# Designing a minibinder for TrmO

The target is tRNA (N6-threonylcarbamoyladenosine(37)-N6)-methyltransferase TrmO from Anaerolineaceae, possibly a single domain of it.

Target sequence: MTEFKPIGLIHTPNTDKSLTPIQSARSDLPGTVEVFSQYTEGLQGLEEFSHIFVFYEFHKSEKDIALLVNPYLDEKKHGLFATRFPCRPNPLGFSVVRLVTRKENILFISGADMLDGSPLLDIKPYIPEFDVFDATRTGWFKNRSVK

Starting binder: GRNIKAEFLDALAGIPEAREIFAVLFRFAEQYLRNKDPDADPENMTPEQFAEFQVDFPAAVASIIAAAGPLDNPRLEALQREMRELVREVLRRR

Predicted complex (target, then binder):
Amino acid sequence: MTEFKPIGLIHTPNTDKSLTPIQSARSDLPGTVEVFSQYTEGLQGLEEFSHIFVFYEFHKSEKDIALLVNPYLDEKKHGLFATRFPCRPNPLGFSVVRLVTRKENILFISGADMLDGSPLLDIKPYIPEFDVFDATRTGWFKNRSVK
Amino acid sequence: GRNIKAEFLDALAGIPEAREIFAVLFRFAEQYLRNKDPDADPENMTPEQFAEFQVDFPAAVASIIAAAGPLDNPRLEALQREMRELVREVLRRR
């Protein structure tokens, strides 16, 4: 079985695709992650992590998929999977966000760079020893900055 | 002018957990105002502006308020009643 089902809903102040911050993982934008109440027990202990991964659907992405795309900061086309472009066969997004606090099934977060109403697919703790590497090459992102 | 954020947070001064949740709600509302009108003054959010936020983000508002739990707080109840009336007025205009 390869289909995923939503386990919640992400609420953010971002309602327009053209105005939503792209790759702004360090923004201070507020948001909430509403986990469906039947999954509340699975959140025990999550507040012990200051940062978490949230996995969500780009639920408003276009259906037409191109395998060569221009990432936001580059004029050249690159293979789709060498980018974070949202129009992809499985429109999976992810962000590292700061977990401010949890009240039952509601997570209060900072760094909410996704559209309001994004379906939540999964949550994992951010663990620097697993997730941080000294990258030696960064492809199209080399010598770029994120505003 | 009224500062609706200050009124809510003052009403909740004795209930720190609920006050924290409402502070988050107001940070959400302040970002909404900045997104809607770059010239807005979110530090002095009016009741009308907060009502417009609630109309535009009803699911987020409901979710955050539910996290505060039931509160027996007459000052908060009075503010919430006033906001419900303003929300109805905003909906009628749209």
């Amino acid at each position: 079985m390869t289909e995923f089902k939503p386990i919640g809903l992400i609420h953010t102040p971002n309602t327009d695709k053209s105005l939503t911050p792209i790759q702004s993982a360090r923004s201070d934008l507020p948001g909430t992650v509403e986990v469906f109440s039947q999954y509340t027990e699975g959140l025990q202990g999550l507040e012990e992590f200051s940062h978490i991964f949230v996995f969500y659907e780009f639920h408003k992405s276009e259906k037409d998929i191109a395998l060569l795309v221009n990432p936001y900061l580059d004029e050249k086309k690159h293979g789709l999977f060498a980018t974070r472009f949202p129009c992809r066969p499985n429109p999976l997004g992810f962000s590292v966000v700061r977990l401010v606090t949890r009240k039952e099934n509601i997570l209060f977060i900072s760094g909410a760079d996704m559209l309001d109403g994004s379906p939540l697919l999964d949550i994992k703790p951010y663990i620097p020893e697993f997730d941080v590497f000294d990258a030696t090459r960064t492809g199209w992102f080399k010598n770029r900055s994120v505003k | 002018g009224r500062n609706i954020k200050a009124e809510f947070l003052d009403a909740l001064a004795g209930i720190p957990e609920a006050r924290e949740i409402f502070a988050v709600l107001f940070r959400f509302a302040e970002q909404y105002l900045r997104n809607k009108d770059p010239d807005a003054d979110p530090e002095n959010m009016t009741p009308e502006q907060f009502a417009e936020f609630q109309v535009d983000f009803p699911a987020a508002v409901a979710s955050i308020i539910a996290a505060a739990g039931p509160l027996d707080n007459p000052r908060l109840e009075a503010l919430q009643r006033e906001m419900r009336e303003l929300v109805r007025e905003v909906l009628r205009r749209r």

All structures and binding effects here are computational predictions, with no experimental measurements behind them.

## Variant 1

With phenylalanine in place of Arg27 in its second helix, does the binder hold the target more or less avidly?

Less avidly, the prediction suggests. Each variant is compared with the best design so far, called the reference, which here is the starting binder. Neither can be placed reliably on the target, so no contact explains the cost of exchanging a positive charge for an aromatic ring.

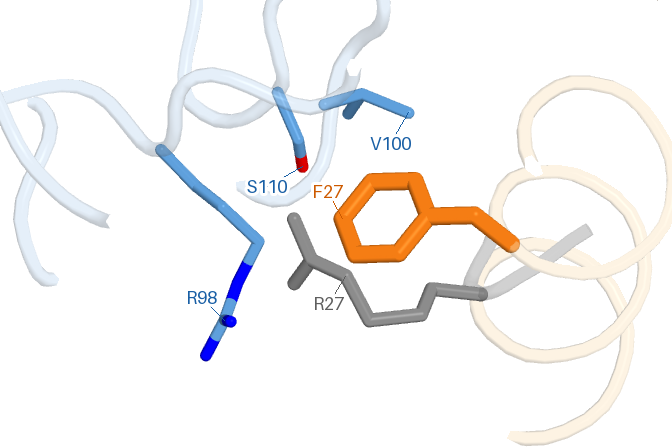
Phenylalanine (orange) in place of the binder's Arg27 (gray, old binder overlaid on the new pose), with target Arg98, Val100 and Ser110 in blue. Each close-up shows one of several predicted models, with close polar atoms joined by dashes; a bond that most other predictions lack is treated as absent in the text.

## Variant 2

True or false: glutamate in place of the binder's Arg27 would cost it some binding.

True, binding is predicted to weaken. The replacement reverses the charge, but the binder's position stays uncertain, so no particular repulsion can be blamed.

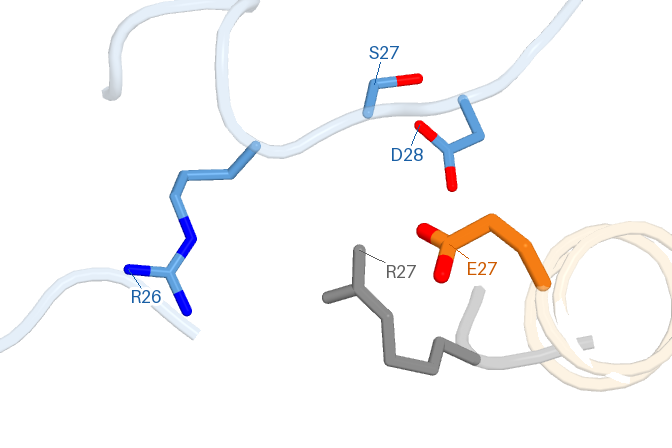
Glutamate in place of Arg27, old binder overlaid, with target Arg26, Ser27 and Asp28.

## Variant 3

Is there any binding benefit from tyrosine in place of Phe28, also in the binder's second helix?

None; it is a predicted liability. Tyrosine adds a hydroxyl to the ring, yet no dependable interface emerges to show what it meets.

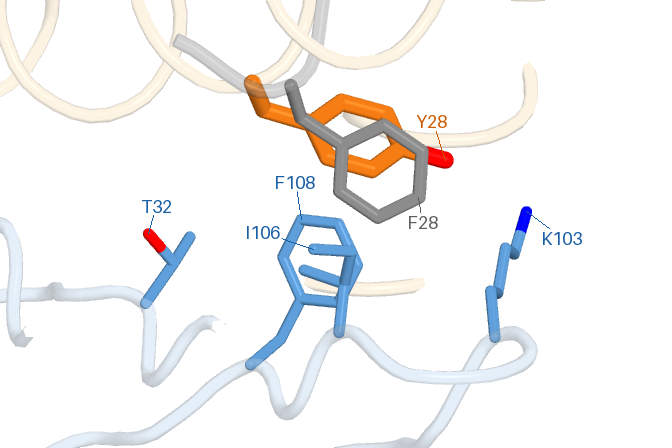
Tyrosine in place of Phe28, old binder overlaid, with target Thr32, Lys103, Ile106 and Phe108.

## Variant 4

If you tried glutamine in place of the binder's Phe28, what would you anticipate?

A decline in computed binding. A polar amide takes over from a hydrophobic ring, and the docking remains too uncertain to interpret.

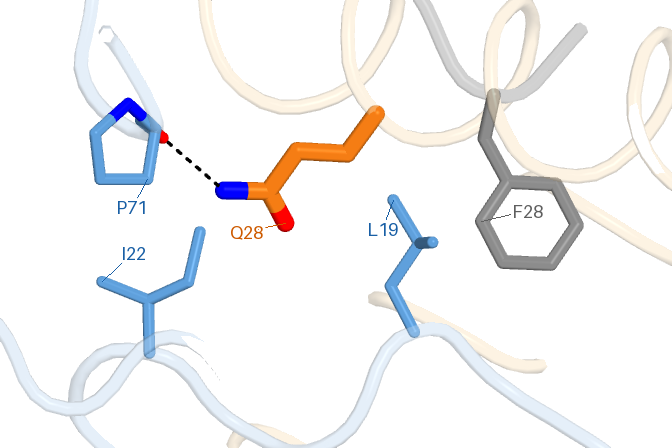
Glutamine in place of Phe28, old binder overlaid, with target Leu19, Ile22 and Pro71.

## Variant 5

With glycine in place of Asn35 in its second helix, does the binder bind more or less avidly?

Less avidly, by prediction. Glycine removes the amide and tends to loosen helices, though without a settled pose the cause stays open.

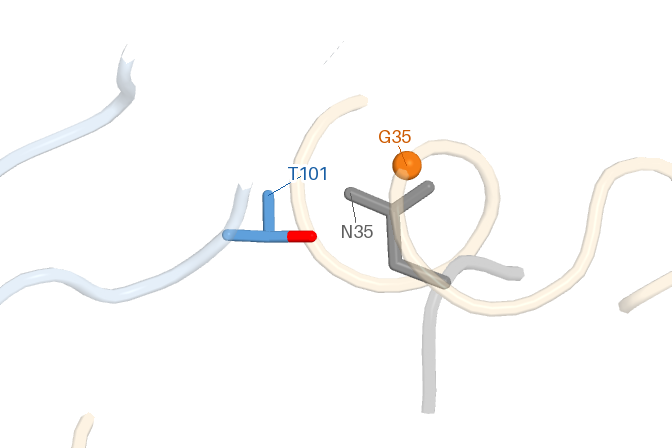
Glycine in place of Asn35, old binder overlaid, with target Thr101.

## Variant 6

True or false: tyrosine in place of Ala59, in the binder's fourth helix, would weaken binding.

True, a loss is expected. The much larger side chain gives the binder no definite site, leaving no contacts to explain the result.

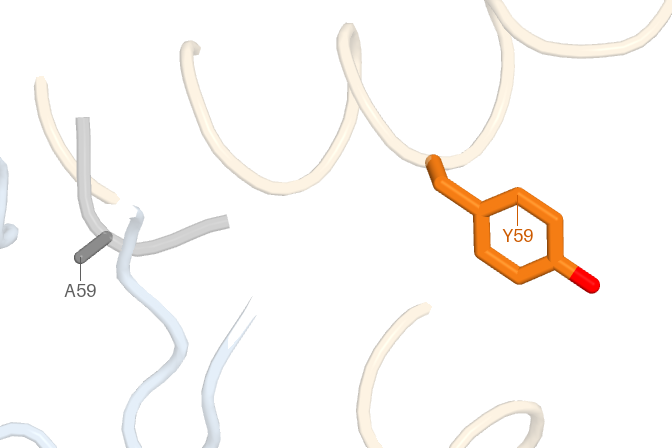
Tyrosine in place of Ala59, old binder overlaid, with no target residue near enough to draw.

## Variant 7

Does isoleucine in place of the binder's Phe28 bring any benefit?

No, it harms modelled binding. Isoleucine is still hydrophobic, but smaller and branched near the backbone. How the proteins meet remains unresolved.

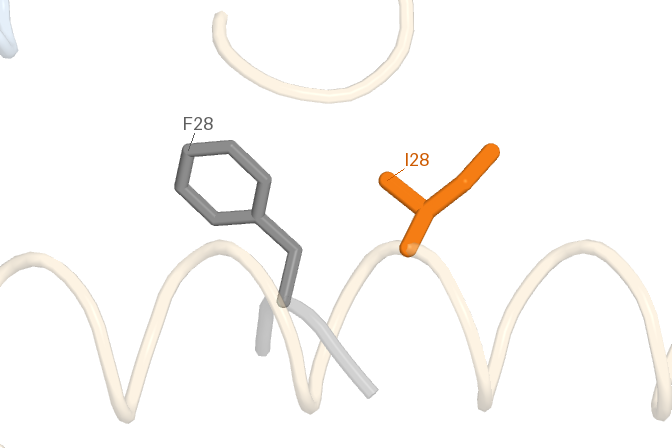
Isoleucine in place of Phe28, old binder overlaid, with no target residue near enough to draw.

## Variant 8

What would you anticipate from aspartate in place of Ala60 in the binder's fourth helix?

A predicted decline. The added negative charge has no identifiable partner, since the pose is still unreliable. The starting binder remains the reference.

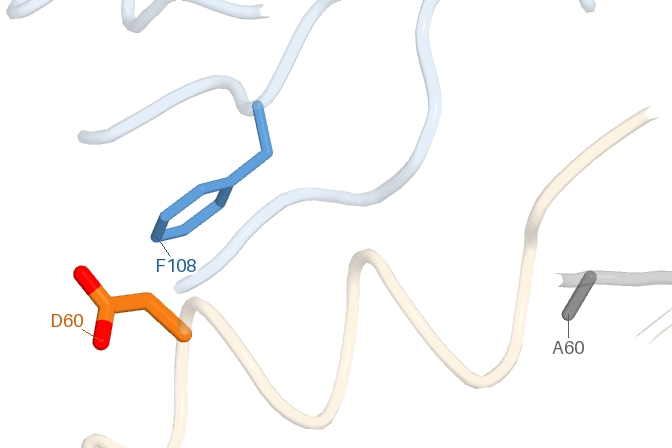
Aspartate in place of Ala60, old binder overlaid, with target Phe108.

## Variant 9

With phenylalanine in place of Val24 in its second helix and serine in place of Phe57 in a loop, does the binder bind more or less avidly?

Far more avidly, according to the prediction, and both replacements are carried into the new reference. The binder now takes up a well-defined position. Its Phe24 rests against the target's Pro30, Gly31, Thr32 and Phe108, while its Ser57 only grazes target Thr15 and Asp116.

A broad ring plausibly suits this strand surface, where glycine leaves room and proline and phenylalanine offer nonpolar faces. Because the replacements arrive together, this variant cannot divide the credit.

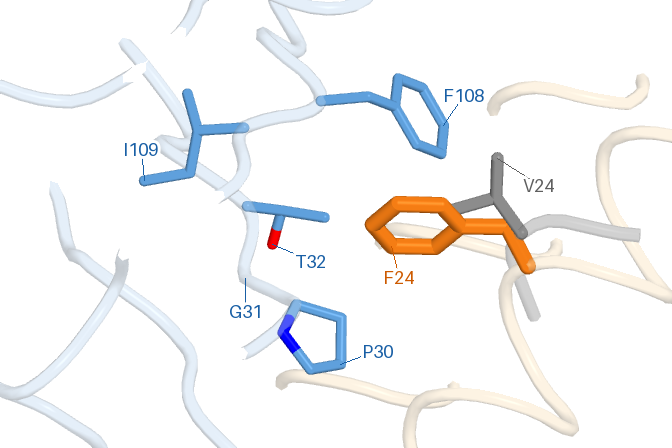
Phenylalanine in place of Val24, with target Pro30, Gly31, Thr32, Phe108 and Ile109.

## Variant 10

True or false: leucine in place of the binder's Phe24 would cost it some binding.

True, and the predicted loss is large. The ring's packing against target Pro30, Gly31, Thr32 and Phe108 gives way to an uncertain pose, even with the binder's Ser57 still present. Hydrophobicity alone seems insufficient here, and the ring's size and flatness probably matter. Phe24 stays.

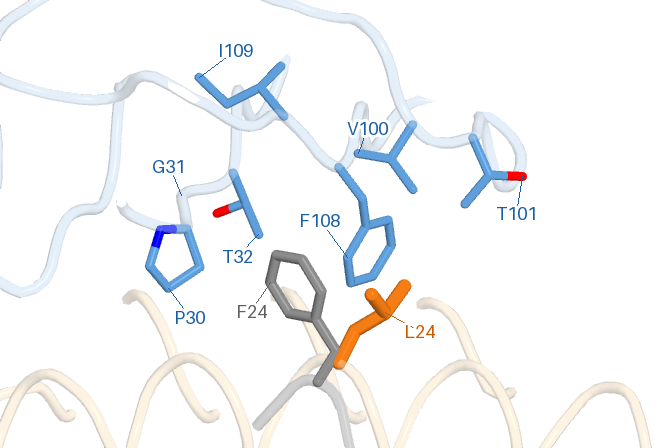
Leucine in place of Phe24, with target Pro30, Gly31, Thr32, Val100, Thr101, Phe108 and Ile109.

## Variant 11

Is there any benefit from methionine in place of the binder's Phe28?

Yes, a predicted benefit, and this becomes the reference. Phenylalanine lies against target His11, Thr12, Pro13 and Gly31; methionine keeps these partners and also reaches Pro30. Its flexible chain may follow this junction of strands and loop better than a rigid ring.

Elsewhere, the binder's Ile21 gains packing on target Lys103 and Phe108, and its Arg27 on Pro30. The binder's Gln31 loses touch with Pro30, and its Ala67 with Lys103.

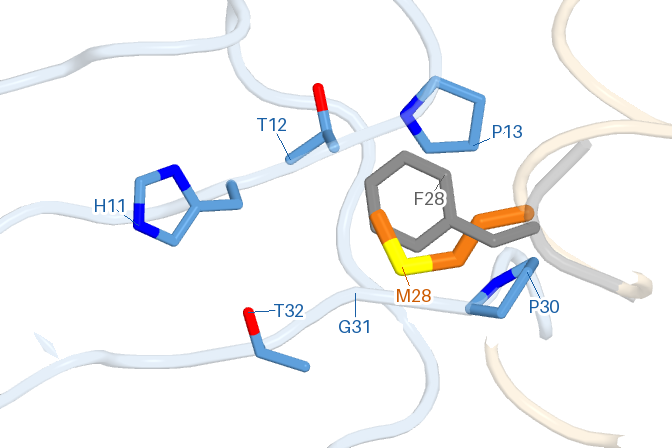
Methionine in place of Phe28, with target His11, Thr12, Pro13, Pro30, Gly31 and Thr32.

## Variant 12

If you tried phenylalanine in place of Gln31 in the binder's second helix, what would you anticipate?

A decline in predicted binding, so Gln31 stays. Glutamine sits against the target's loop residues Pro13 and Leu29, and the ring adds Pro30. However, the binder's Asn35 loses its hydrogen bond to the backbone of Pro13, and its Ile64 parts from target Phe108. The bulkier residue may shift the binder, costing more than the local packing earns.

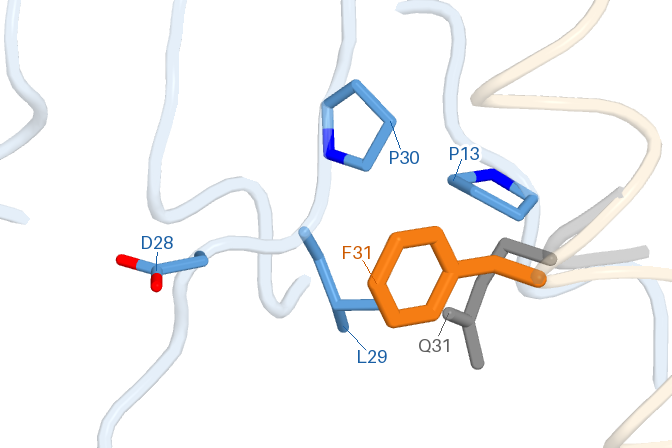
Phenylalanine in place of Gln31, with target Pro13, Asp28, Leu29 and Pro30.

## Variant 13

With glycine in place of Ala59 in its fourth helix, does the binder bind more or less avidly?

More avidly, in the model, making this the reference. Both residues merely brush target His11, so the local contact explains little. Farther away, the binder's Glu17 gains packing and a salt bridge with target Lys103, and its Ser63 gains a hydrogen bond to Thr32. Removing the methyl group may let the helices settle differently.

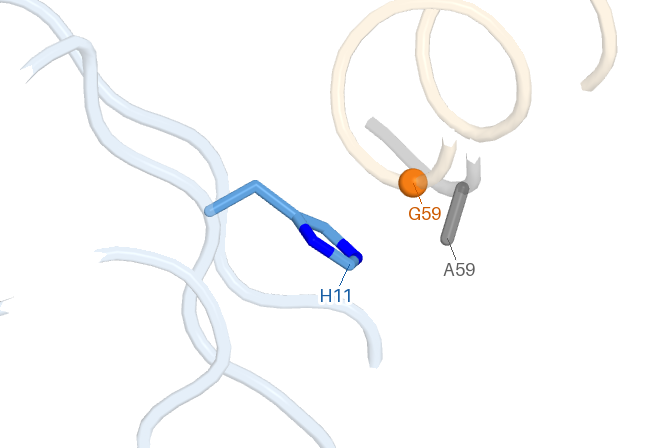
Glycine in place of Ala59, with target His11.

## Variant 14

True or false: serine in place of Ala60, in the binder's fourth helix, would weaken binding.

False; predicted binding improves, and the serine joins the reference. Alanine skims target His11, while serine also comes lightly against Thr12 and Asp116. A small hydroxyl may suit these polar neighbours, although such faint contacts are a thin explanation. The gain comes despite the binder's Glu17 no longer packing against target Lys103.

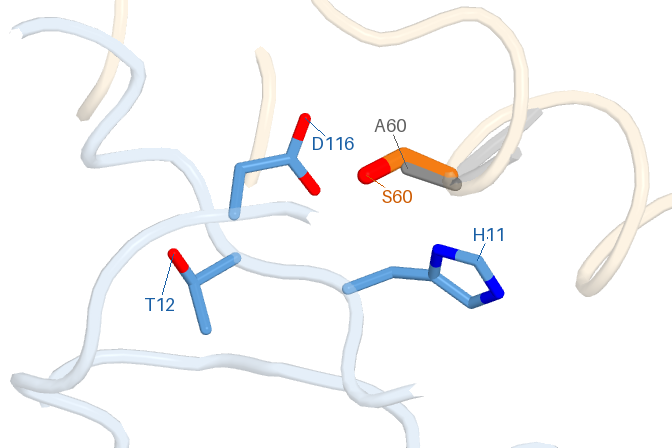
Serine in place of Ala60, with target His11, Thr12 and Asp116.

## Variant 15

Is there now any benefit from phenylalanine in place of the binder's Met28?

None; it is a large predicted liability, and Met28 stays. Both side chains touch target His11, Thr12, Pro13, Pro30 and Gly31, so the visible differences lie elsewhere. The binder's Ile64 gains packing on target Thr32, but its Tyr32 leaves Pro13 and Thr15, and its Asp56 leaves Thr15. The rigid ring may hold this edge of the interface apart.

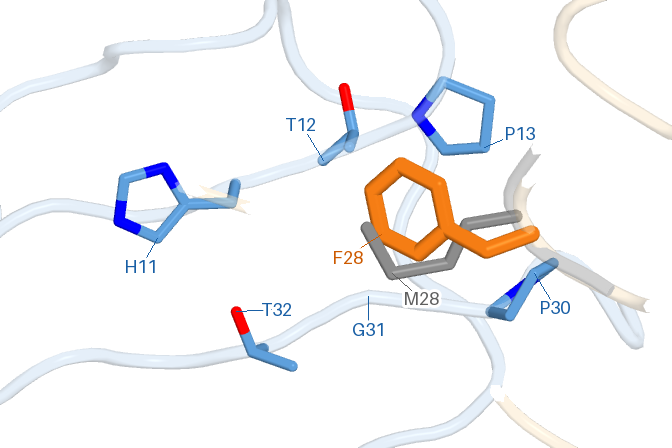
Phenylalanine in place of Met28, with target His11, Thr12, Pro13, Pro30, Gly31 and Thr32.

## Variant 16

What would you anticipate from leucine in place of Ile21 in the binder's second helix, together with asparagine in place of Ser60 in its fourth?

A steep decline in computed binding, so neither is kept. Leucine retains isoleucine's contacts with target Lys103 and Phe108. Where serine lightly touches His11, Thr12 and Asp116, asparagine presses on His11 and hydrogen-bonds to the backbone of Thr12.

The binder's Phe24 gains contact with target Thr32, but its Met28 loses His11 and Thr12, and its Ser63 loses the hydrogen bond to Thr32. Asparagine may crowd methionine out, though the altered branching at position 21 could equally contribute.

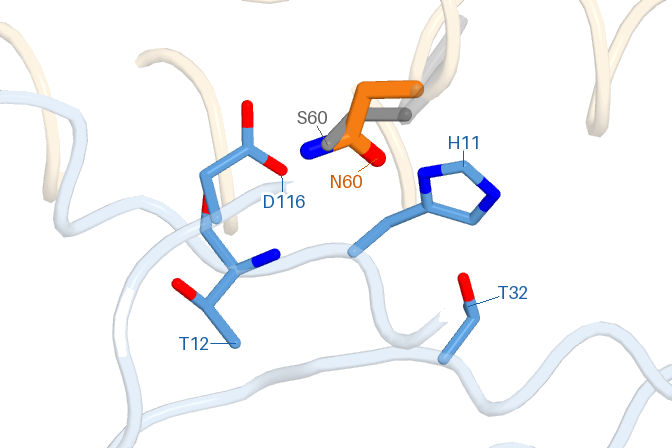
Asparagine in place of Ser60, with target His11, Thr12, Thr32 and Asp116.

## The best design

Variant 14 is the best overall, with far stronger predicted binding than the start and a confidently modelled interface. It carries the replacements Phe24, Met28, Ser57, Gly59 and Ser60.

Final binder: GRNIKAEFLDALAGIPEAREIFAFLFRMAEQYLRNKDPDADPENMTPEQFAEFQVDSPGSVASIIAAAGPLDNPRLEALQREMRELVREVLRRR

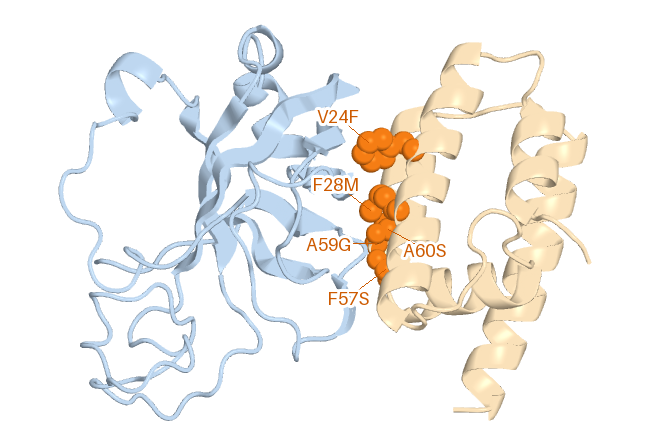
The whole final complex, with the target pale blue, the binder pale orange and side chains that differ from the start as orange spheres.

## What this target wants from a binder

The predictions favor a second helix with an aromatic ring at position 24, covering target Pro30, Gly31 and Phe108, and flexible methionine at 28, spanning His11 to Pro13, Pro30 and Gly31. Small residues are favored near target His11: glycine at binder position 59 and serine at 60.

Around these, the binder's nonpolar Ile21, Ile64 and Ala67 gather on target Phe108, with Ile21 and Ala67 also meeting Lys103. The binder's Arg27 lies on target Pro30, while its Gln31, Tyr32 and Asp56 line the patch formed by Pro13, Thr15 and Leu29. Hydrogen bonds join binder Asn35 to the target's Pro13 backbone, binder Ser57 to target Asp116, and binder Ser63 to target Thr32. Most of these supporting positions are not varied alone in a settled pose, so their preferences are less certain.

The predictions argue against leucine at 24, phenylalanine at 28 or 31, and the pairing of Leu21 with Asn60. They favor an added contact only when the rest of the interface can accommodate it.